Side-chain preferences of a minibinder against a VCBS repeat-containing protein

The surface covered by the binder on its target, a VCBS repeat-containing protein from Pseudomonadaceae, ran from a loop bearing a tryptophan and a phenylalanine, past several basic residues, to a largely hydrophobic patch on the neighbouring strands. All structures and effects on binding described here were computed predictions, and none was measured.

Target sequence: MKLPIVLLMLASFNSVAGEAEVCKGNKGVRSFLSEWREGGSVTDVLTTIQGSEMLRERGRVAYQADLNGDGNQDYIFESFDSQGSAKDRTFGIFIQCWGFLQFIGGDYFAGVEEIGSKNNGYNDVIFLSYQRDEWDEVIYAEGQTLTRSHVWSFNPGSGRYESGMD

Starting binder, 87 residues: MARKKSFADLMRALHEAGLPNYEFVEQDMPLEEELEKLEDHKERLEKIKKEFEDSPENVEFVDILIETVEDLIEYVERKIEEARRRR

The predicted pose of the binder on its target:
């Protein structure tokens, strides 16, 4: 299973530290949302890379809130283009920067469970992942997929959300 | 006397200009109307850039925003052209 090209490229470009400076980082890469008129429920993340054409990732906004207290709505985006054989979906965290979105973290998950308390100026994001057996198959308990929580916290040193020590 | 303008001053100017939640380009309005909004948005950013011209760091950030709006304008113009070719 592979991360979508757009999210993989965004992950490669993030290098900014600190709350206010997230929006000043990665100058050549900017994202924004576009809504399909005929699709209704499908939202694109459109991404420009300095001097390149617009890249497009289809999906939906899985969660939106002001994650860093700056008064802007931020987004957690679930990609449809990352469908693998194992139910996983790619999720990306995007900070609103007064007209563009800055990607600051993402990985494969089953969903967003909830938003936690603030750490280093950013709310924690609690993701769910599918638990898997030794053959990499999703585990079911009582007819339901078995999931596990992961706390992702903003790291001011990297300027990104990162998994905790769990 | 010119006090050095901070990034907080810039954020306030951007909020007053109505910029913090602009992120959609393909909405329920005609694309030509969306293009007009983007052109107006760019004009407002250019005025803010002039206001902050004595602060190189703030000008650099406003230039990022102007470039982003220019990319959006170009995108919408391509969508308008595509729609004309289908008619």
């Amino acid at each position: 299973m592979k991360l979508p090209i757009v999210l993989l490229m965004l992950a490669s470009f993030n290098s900014v530290a600190g709350e206010a400076e997230v929006c000043k980082g990665n100058k050549g890469v900017r994202s924004f949302l576009s809504e399909w008129r005929e699709g209704g429920s499908v939202t694109d993340v459109l991404t420009t890379i300095q001097g390149s054409e617009m890249l497009r990732e289809r999906g939906r906004v899985a969660y939106q809130a002001d994650l860093n207290g700056d008064g802007n709505q931020d987004y957690i985006f679930e990609s449809f283009d990352s469908q693998g054989s194992a139910k996983d979906r790619t999720f990306g965290i995007f900070i609103q920067c007064w007209g563009f979105l800055q990607f600051i973290g993402g990985d494969y998950f089953a969903g967003v469970e909830e938003i936690g308390s603030k750490n280093n100026g950013y709310n924690d994001v609690i993701f769910l992942s599918y638990q898997r057996d030794e053959w990499d198959e999703v585990i079911y308990a009582e007819g339901q997929t078995l999931t596990r929580s992961h706390v992702w916290s903003f790291n001011p040193g990297s300027g990104r959300y990162e998994s905790g020590m769990d | 006397m010119a006090r050095k303008k901070s990034f907080a001053d810039l954020m306030r100017a951007l909020h007053e200009a109505g910029l913090p939640n602009y992120e959609f380009v393909e909405q329920d309005m005609p694309l030509e109307e969306e293009l007009e909004k983007l052109e107006d948005h760019k004009e407002r950013l250019e005025k803010i850039k002039k206001e902050f011209e004595d602060s190189p760091e703030n000008v650099e950030f406003v230039d990022i925003l102007i470039e982003t709006v220019e990319d959006l304008i170009e995108y919408v113009e391509r969508k308008i052209e595509e729609a004309r070719r289908r008619r």

At the outset, binder helix 1 gathered around target W98, and the following loop paired its backbone with target L33. Helix 3 extended from target W98 and F100, across R30 and F32, to L46 and M54. Each variant was built from and compared with the current lead, initially the starting design.

The first mutation, I64→Q, replaced a helix 3 isoleucine that rested against target K27 and F100. Predicted affinity was lower. The glutamine only grazed target C23, K24, K27 and R30, suggesting that its polar amide was a poor substitute for hydrocarbon beside the F100 ring.

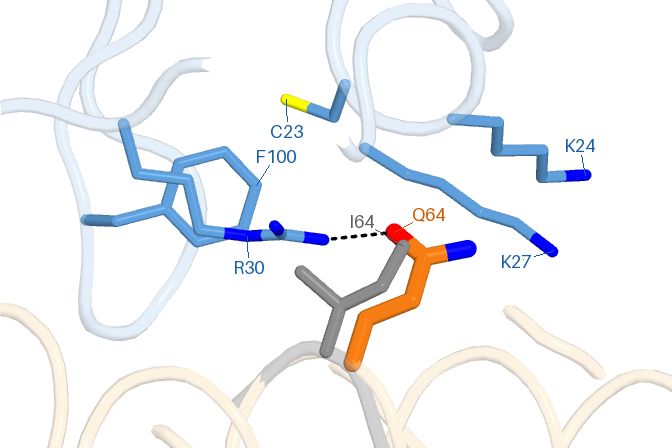
I64→Q near target K27 and F100, with the old side chain gray, the new one orange and target residues blue. Here and below, any dashes link polar atoms that lie close in one sampled model; a bond that most other predictions lack is treated as absent in the text.

F61→Y and I64→D together altered the phenylalanine lying against target C23, K24 and W98 and the isoleucine on target K27 and F100. Computed binding went down, and the binder could not be placed reliably. Burying either a hydroxyl or a carboxylate may have been costly.

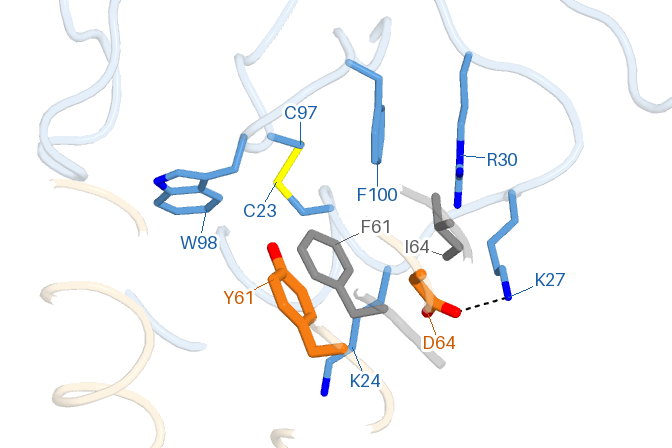
F61→Y and I64→D beside target C23, K24, W98 and F100.

Q27→Y changed a loop residue without a stable target contact, while L65→K replaced a helix 3 leucine seated on target W98 and F100. Predicted binding was far weaker. No dependable pose emerged, though a charge in that hydrophobic site seemed the likelier cause.

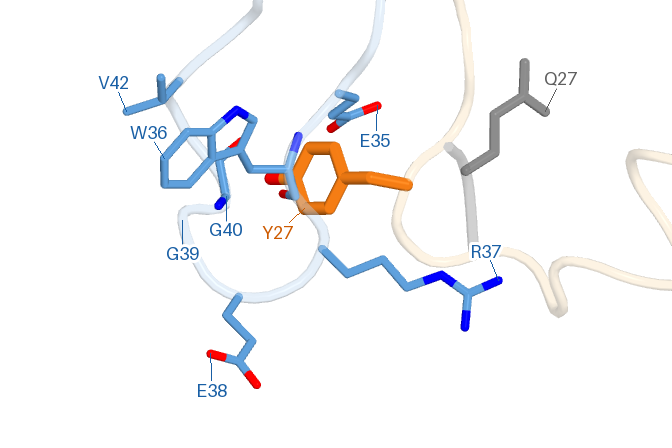
Q27→Y, laid onto the earlier design's pose, near target E35, W36 and R37.

M11→Q, in helix 1, was combined with L65→V; both original residues touched target W98, and the leucine also reached F100. Predicted affinity was essentially unchanged. The glutamine still lay against W98, whereas the shorter valine kept only F100. Gains elsewhere, including a salt bridge from binder E60 to target K24, may have compensated. Neither mutation was retained.

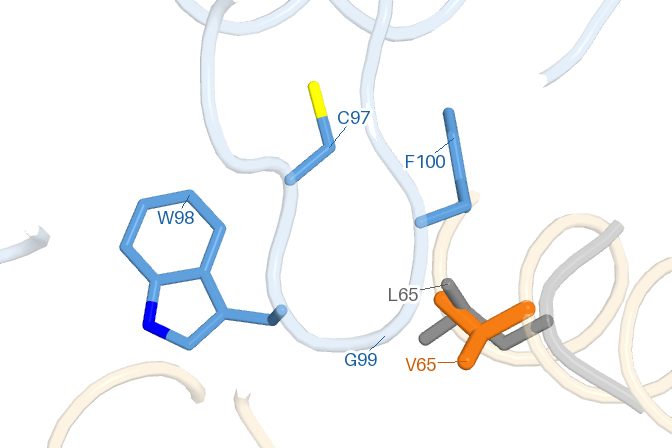
L65→V beside target W98 and F100.

P30→A and L31→V, at the start of helix 2, changed residues with no consistent target partner, and L65→F enlarged the leucine on target W98 and F100. The modelled interface deteriorated. The pose was uncertain, so crowding by the new ring could not be distinguished from effects on the binder's own fold.

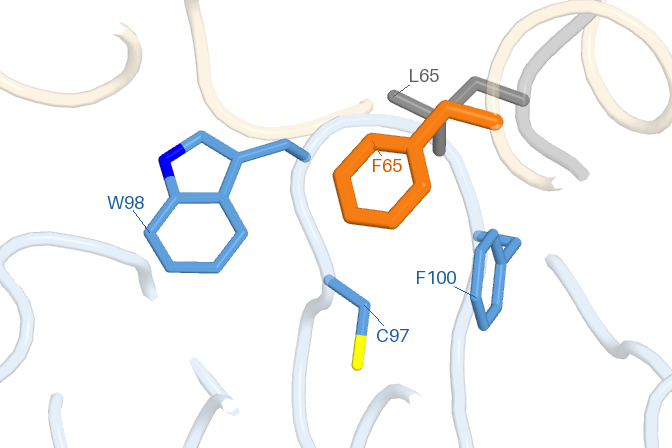
L65→F with target C97, W98 and F100.

I64→R put a long, basic side chain where isoleucine had met target K27 and F100. It was predicted to weaken binding. Arginine kept both contacts and hydrogen-bonded to the backbone of target C23 and G25, although binder E23 lost its bond to target Y75. The local contacts did not explain the decline; positive charge near the target's lysines was one possibility.

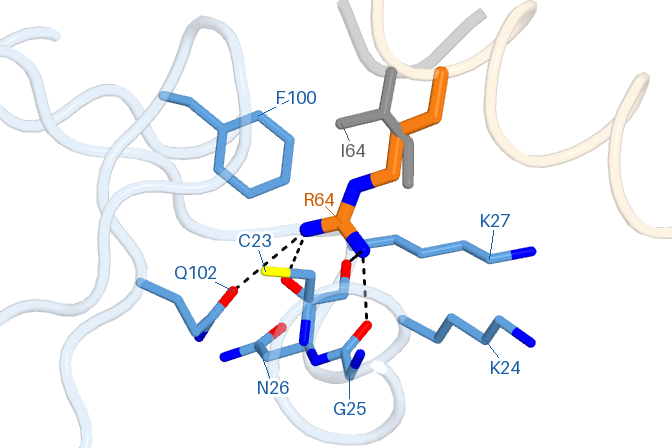
I64→R among target C23, G25, K27 and F100.

Further along helix 3, Y75→I removed a ring that covered target L46 and M54, and R78→Y changed a residue with no regular contact. Computed binding stayed about level. The isoleucine touched target S52 instead, perhaps an even exchange, and the new tyrosine found no partner. The starting design remained the current lead.

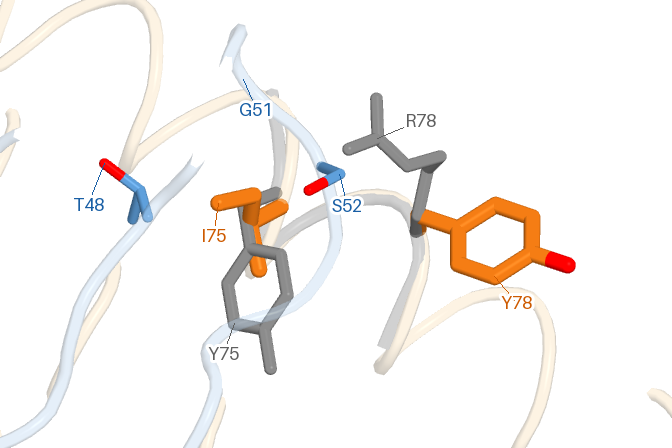
Y75→I and R78→Y near target T48, G51 and S52, with the old binder laid onto the new pose.

P20→R replaced a loop proline that leaned on target N72 and W98. Predicted affinity was higher, and this variant became the current lead. The arginine hydrogen-bonded to target N72 and the backbone of G71, while binder E60 and I64 gained contacts with target K24. Proline has no hydrogen-bond donor, so arginine probably suited this polar target loop better.

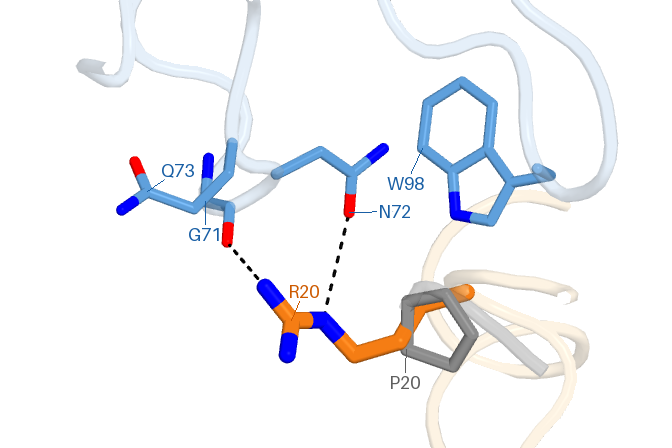
P20→R beside target G71, N72 and W98.

On this background, L65→F alone replaced the leucine against target W98 and F100. Computed binding went down sharply, and no reliable pose was obtained. A rigid aromatic ring was presumably too bulky for the space that leucine filled.

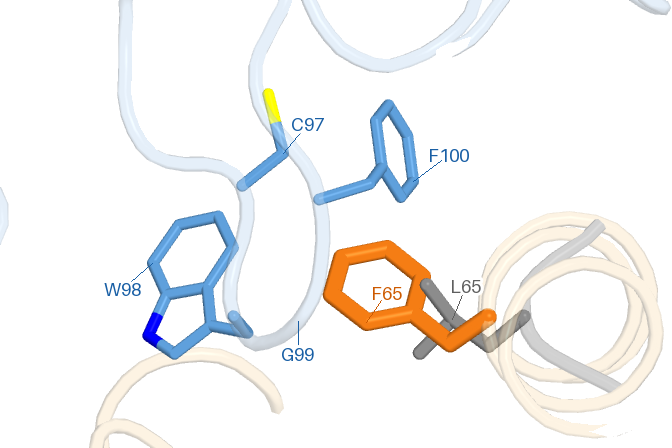
L65→F near target W98, G99 and F100.

L65→V instead shortened the same contact with target W98 and F100. Predicted binding was much weaker, again without a trustworthy pose. Valine has less reach and favors helices less than leucine, but it had been tolerated alongside M11→Q in the starting design. Its cost apparently depended on the surrounding sequence, for reasons the contacts did not reveal.

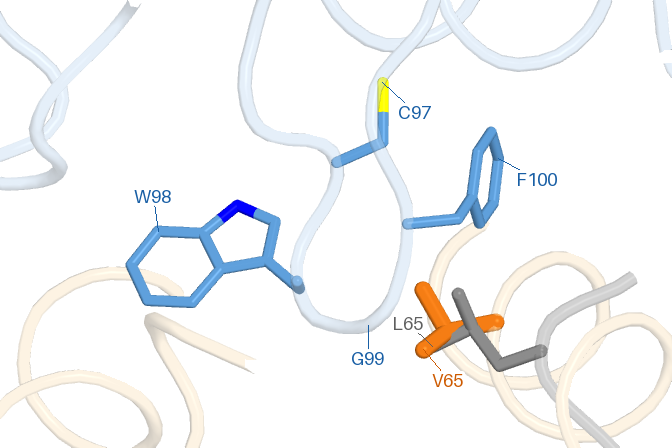
L65→V next to target C97, W98 and F100.

V25→L in the loop and H41→R in helix 2 both changed residues that lacked a persistent target contact. The modelled interface improved greatly, and both mutations were carried forward. The arginine hydrogen-bonded to the backbone of target W98, the leucine brushed target E35, and binder F24 gained contact with target S34. An extra anchor on the tryptophan loop was a plausible explanation, although neither mutation was tested alone.

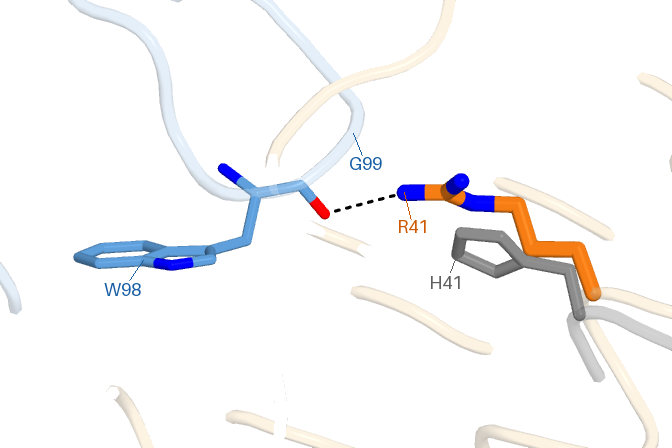
H41→R with target W98 and G99.

E39→R, at a helix 2 position without a target partner, accompanied I64→E and L72→A. In the current lead, the isoleucine touched target K24 and F100, and the leucine target F32 and M54. Predicted affinity was far lower. The binder shifted: the glutamate formed a salt bridge with target R30, the alanine kept only F32, and the arginine remained unengaged. Binder F24 also lost target S34 and L46, so the salt bridge seemingly could not repay the lost packing.

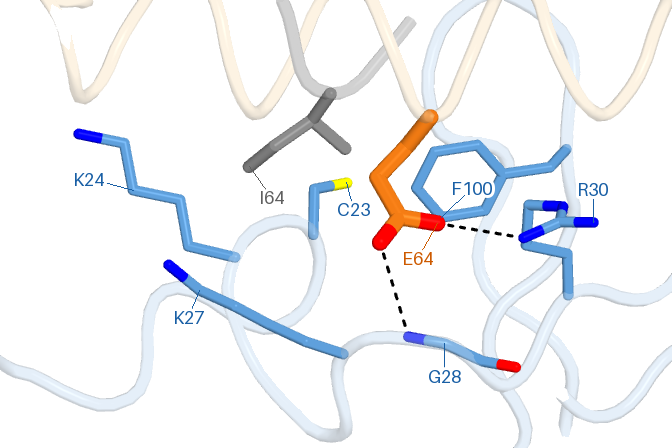
I64→E among target K24, R30 and F100.

F7→R replaced a helix 1 residue resting on target A20, and was paired with L72→A at the contact with target F32 and M54. Computed binding changed little, and the current lead was kept. In a shifted pose, the arginine formed a salt bridge with target E19 and the alanine retained F32. New contacts from binder R20 and Y22 may have helped offset losses at binder N21 and F24.

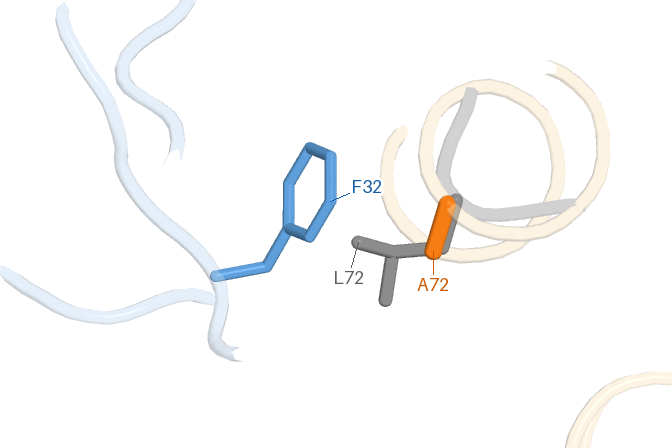
L72→A beside target F32, with the old binder laid onto the new pose.

F7→L, Y22→S and R78→Y changed residues that, respectively, touched target A20, lay on target G99 and by now hydrogen-bonded to target S52. The combination was predicted to weaken binding severely. The leucine scarcely reached A20, the serine met target L101 instead, and the new tyrosine made no lasting contact. Binder F24 also lost its backbone pairing with target L33, suggesting that both the loop and the end of helix 3 had loosened.

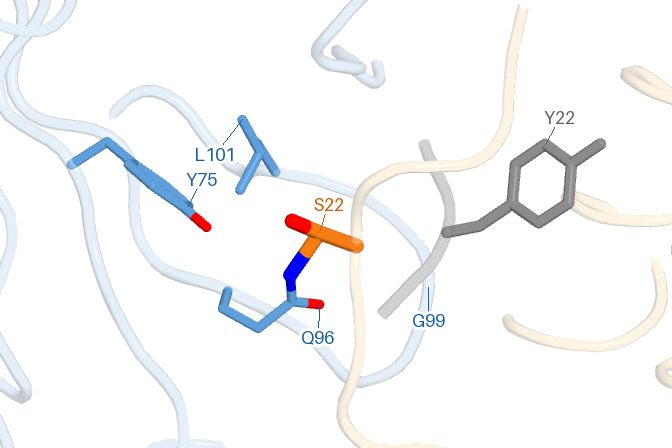
Y22→S near target Q96, G99 and L101.

Y75→V shrank the helix 3 residue lying over target M54. Predicted binding was weaker. Valine still touched M54, but binder L72 lost that contact and binder R78 lost a hydrogen bond to target S52. The larger ring may have supported its neighbours in this lead, although isoleucine had been tolerated earlier alongside R78→Y.

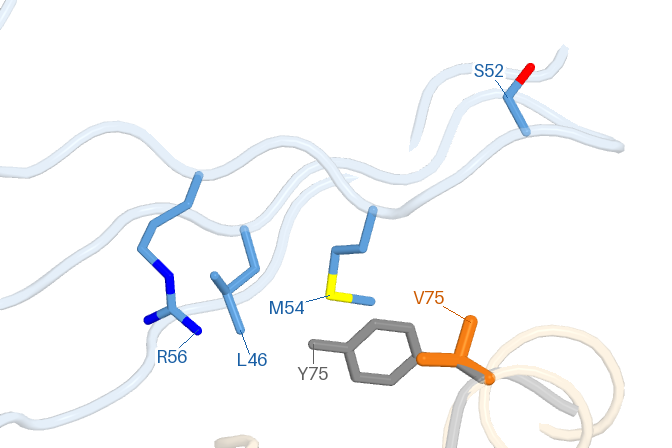
Y75→V with target L46, S52 and M54.

S6→T changed a loop residue without a steady contact, E60→D shortened the salt-bridge partner of target K24, and D71→L replaced an aspartate that skimmed target G51 and S52. Computed binding went up, and all three were retained. The leucine settled against target T48, G51 and S52, while binder T6 and D60 had no stable partners; binder H15 gained hydrogen bonds to target N72 and W98. The added packing may have outweighed the lost salt bridge, though the mutations were not separated.

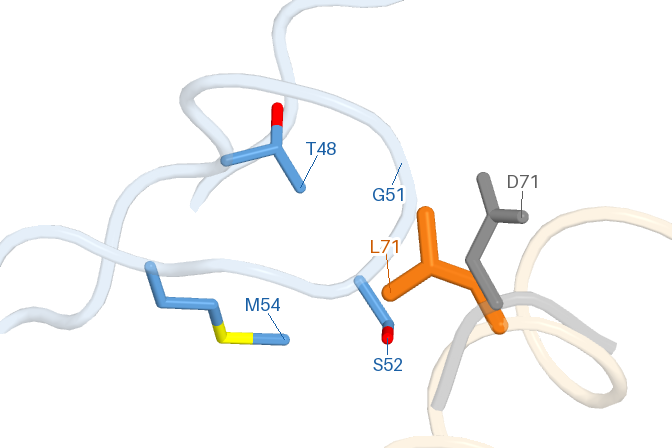
D71→L beside target T48, G51 and S52.

This variant was the best overall. It carried S6→T, P20→R, V25→L, H41→R, E60→D and D71→L, with a confidently modelled interface and far stronger predicted binding than the starting design.

Final binder sequence: MARKKTFADLMRALHEAGLRNYEFLEQDMPLEEELEKLEDRKERLEKIKKEFEDSPENVDFVDILIETVELLIEYVERKIEEARRRR

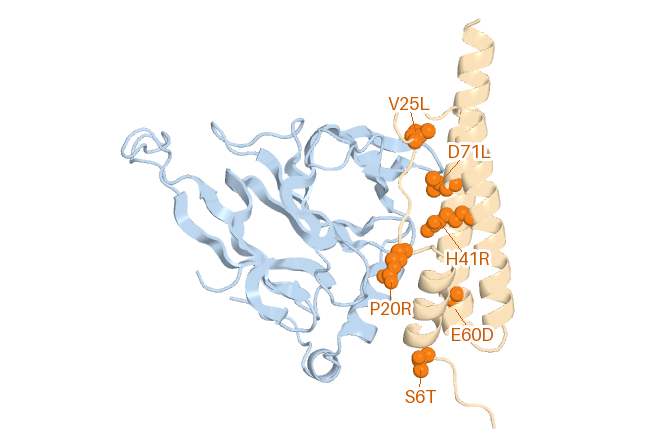
The final complex, with the target pale blue, the binder pale orange and side chains that differ from the start as orange spheres.

Overall, the predictions favored a hydrophobic enclosure for target W98 and F100, supplied by binder F7, M11, L14, F61, I64 and L65. Around it, they favored hydrogen-bond donors: binder H15, and arginines at 20 and 41 long enough to reach the target backbone. In the best model, binder F24 paired its backbone with target L33 and E35, and binder E67 and T68 held target R30. Binder L71, L72 and Y75 covered the patch around target F32, T48 and M54, with binder R78 bonding to target S52.

The predictions disfavored polar or charged residues at binder position 64, even when these made new hydrogen bonds or a salt bridge. Leucine was the safest choice at 65, where phenylalanine and a lysine-containing variant fared poorly and valine was tolerated in only one background. They also argued against valine at 75, and against changing binder F7, Y22 and R78 together as was done here.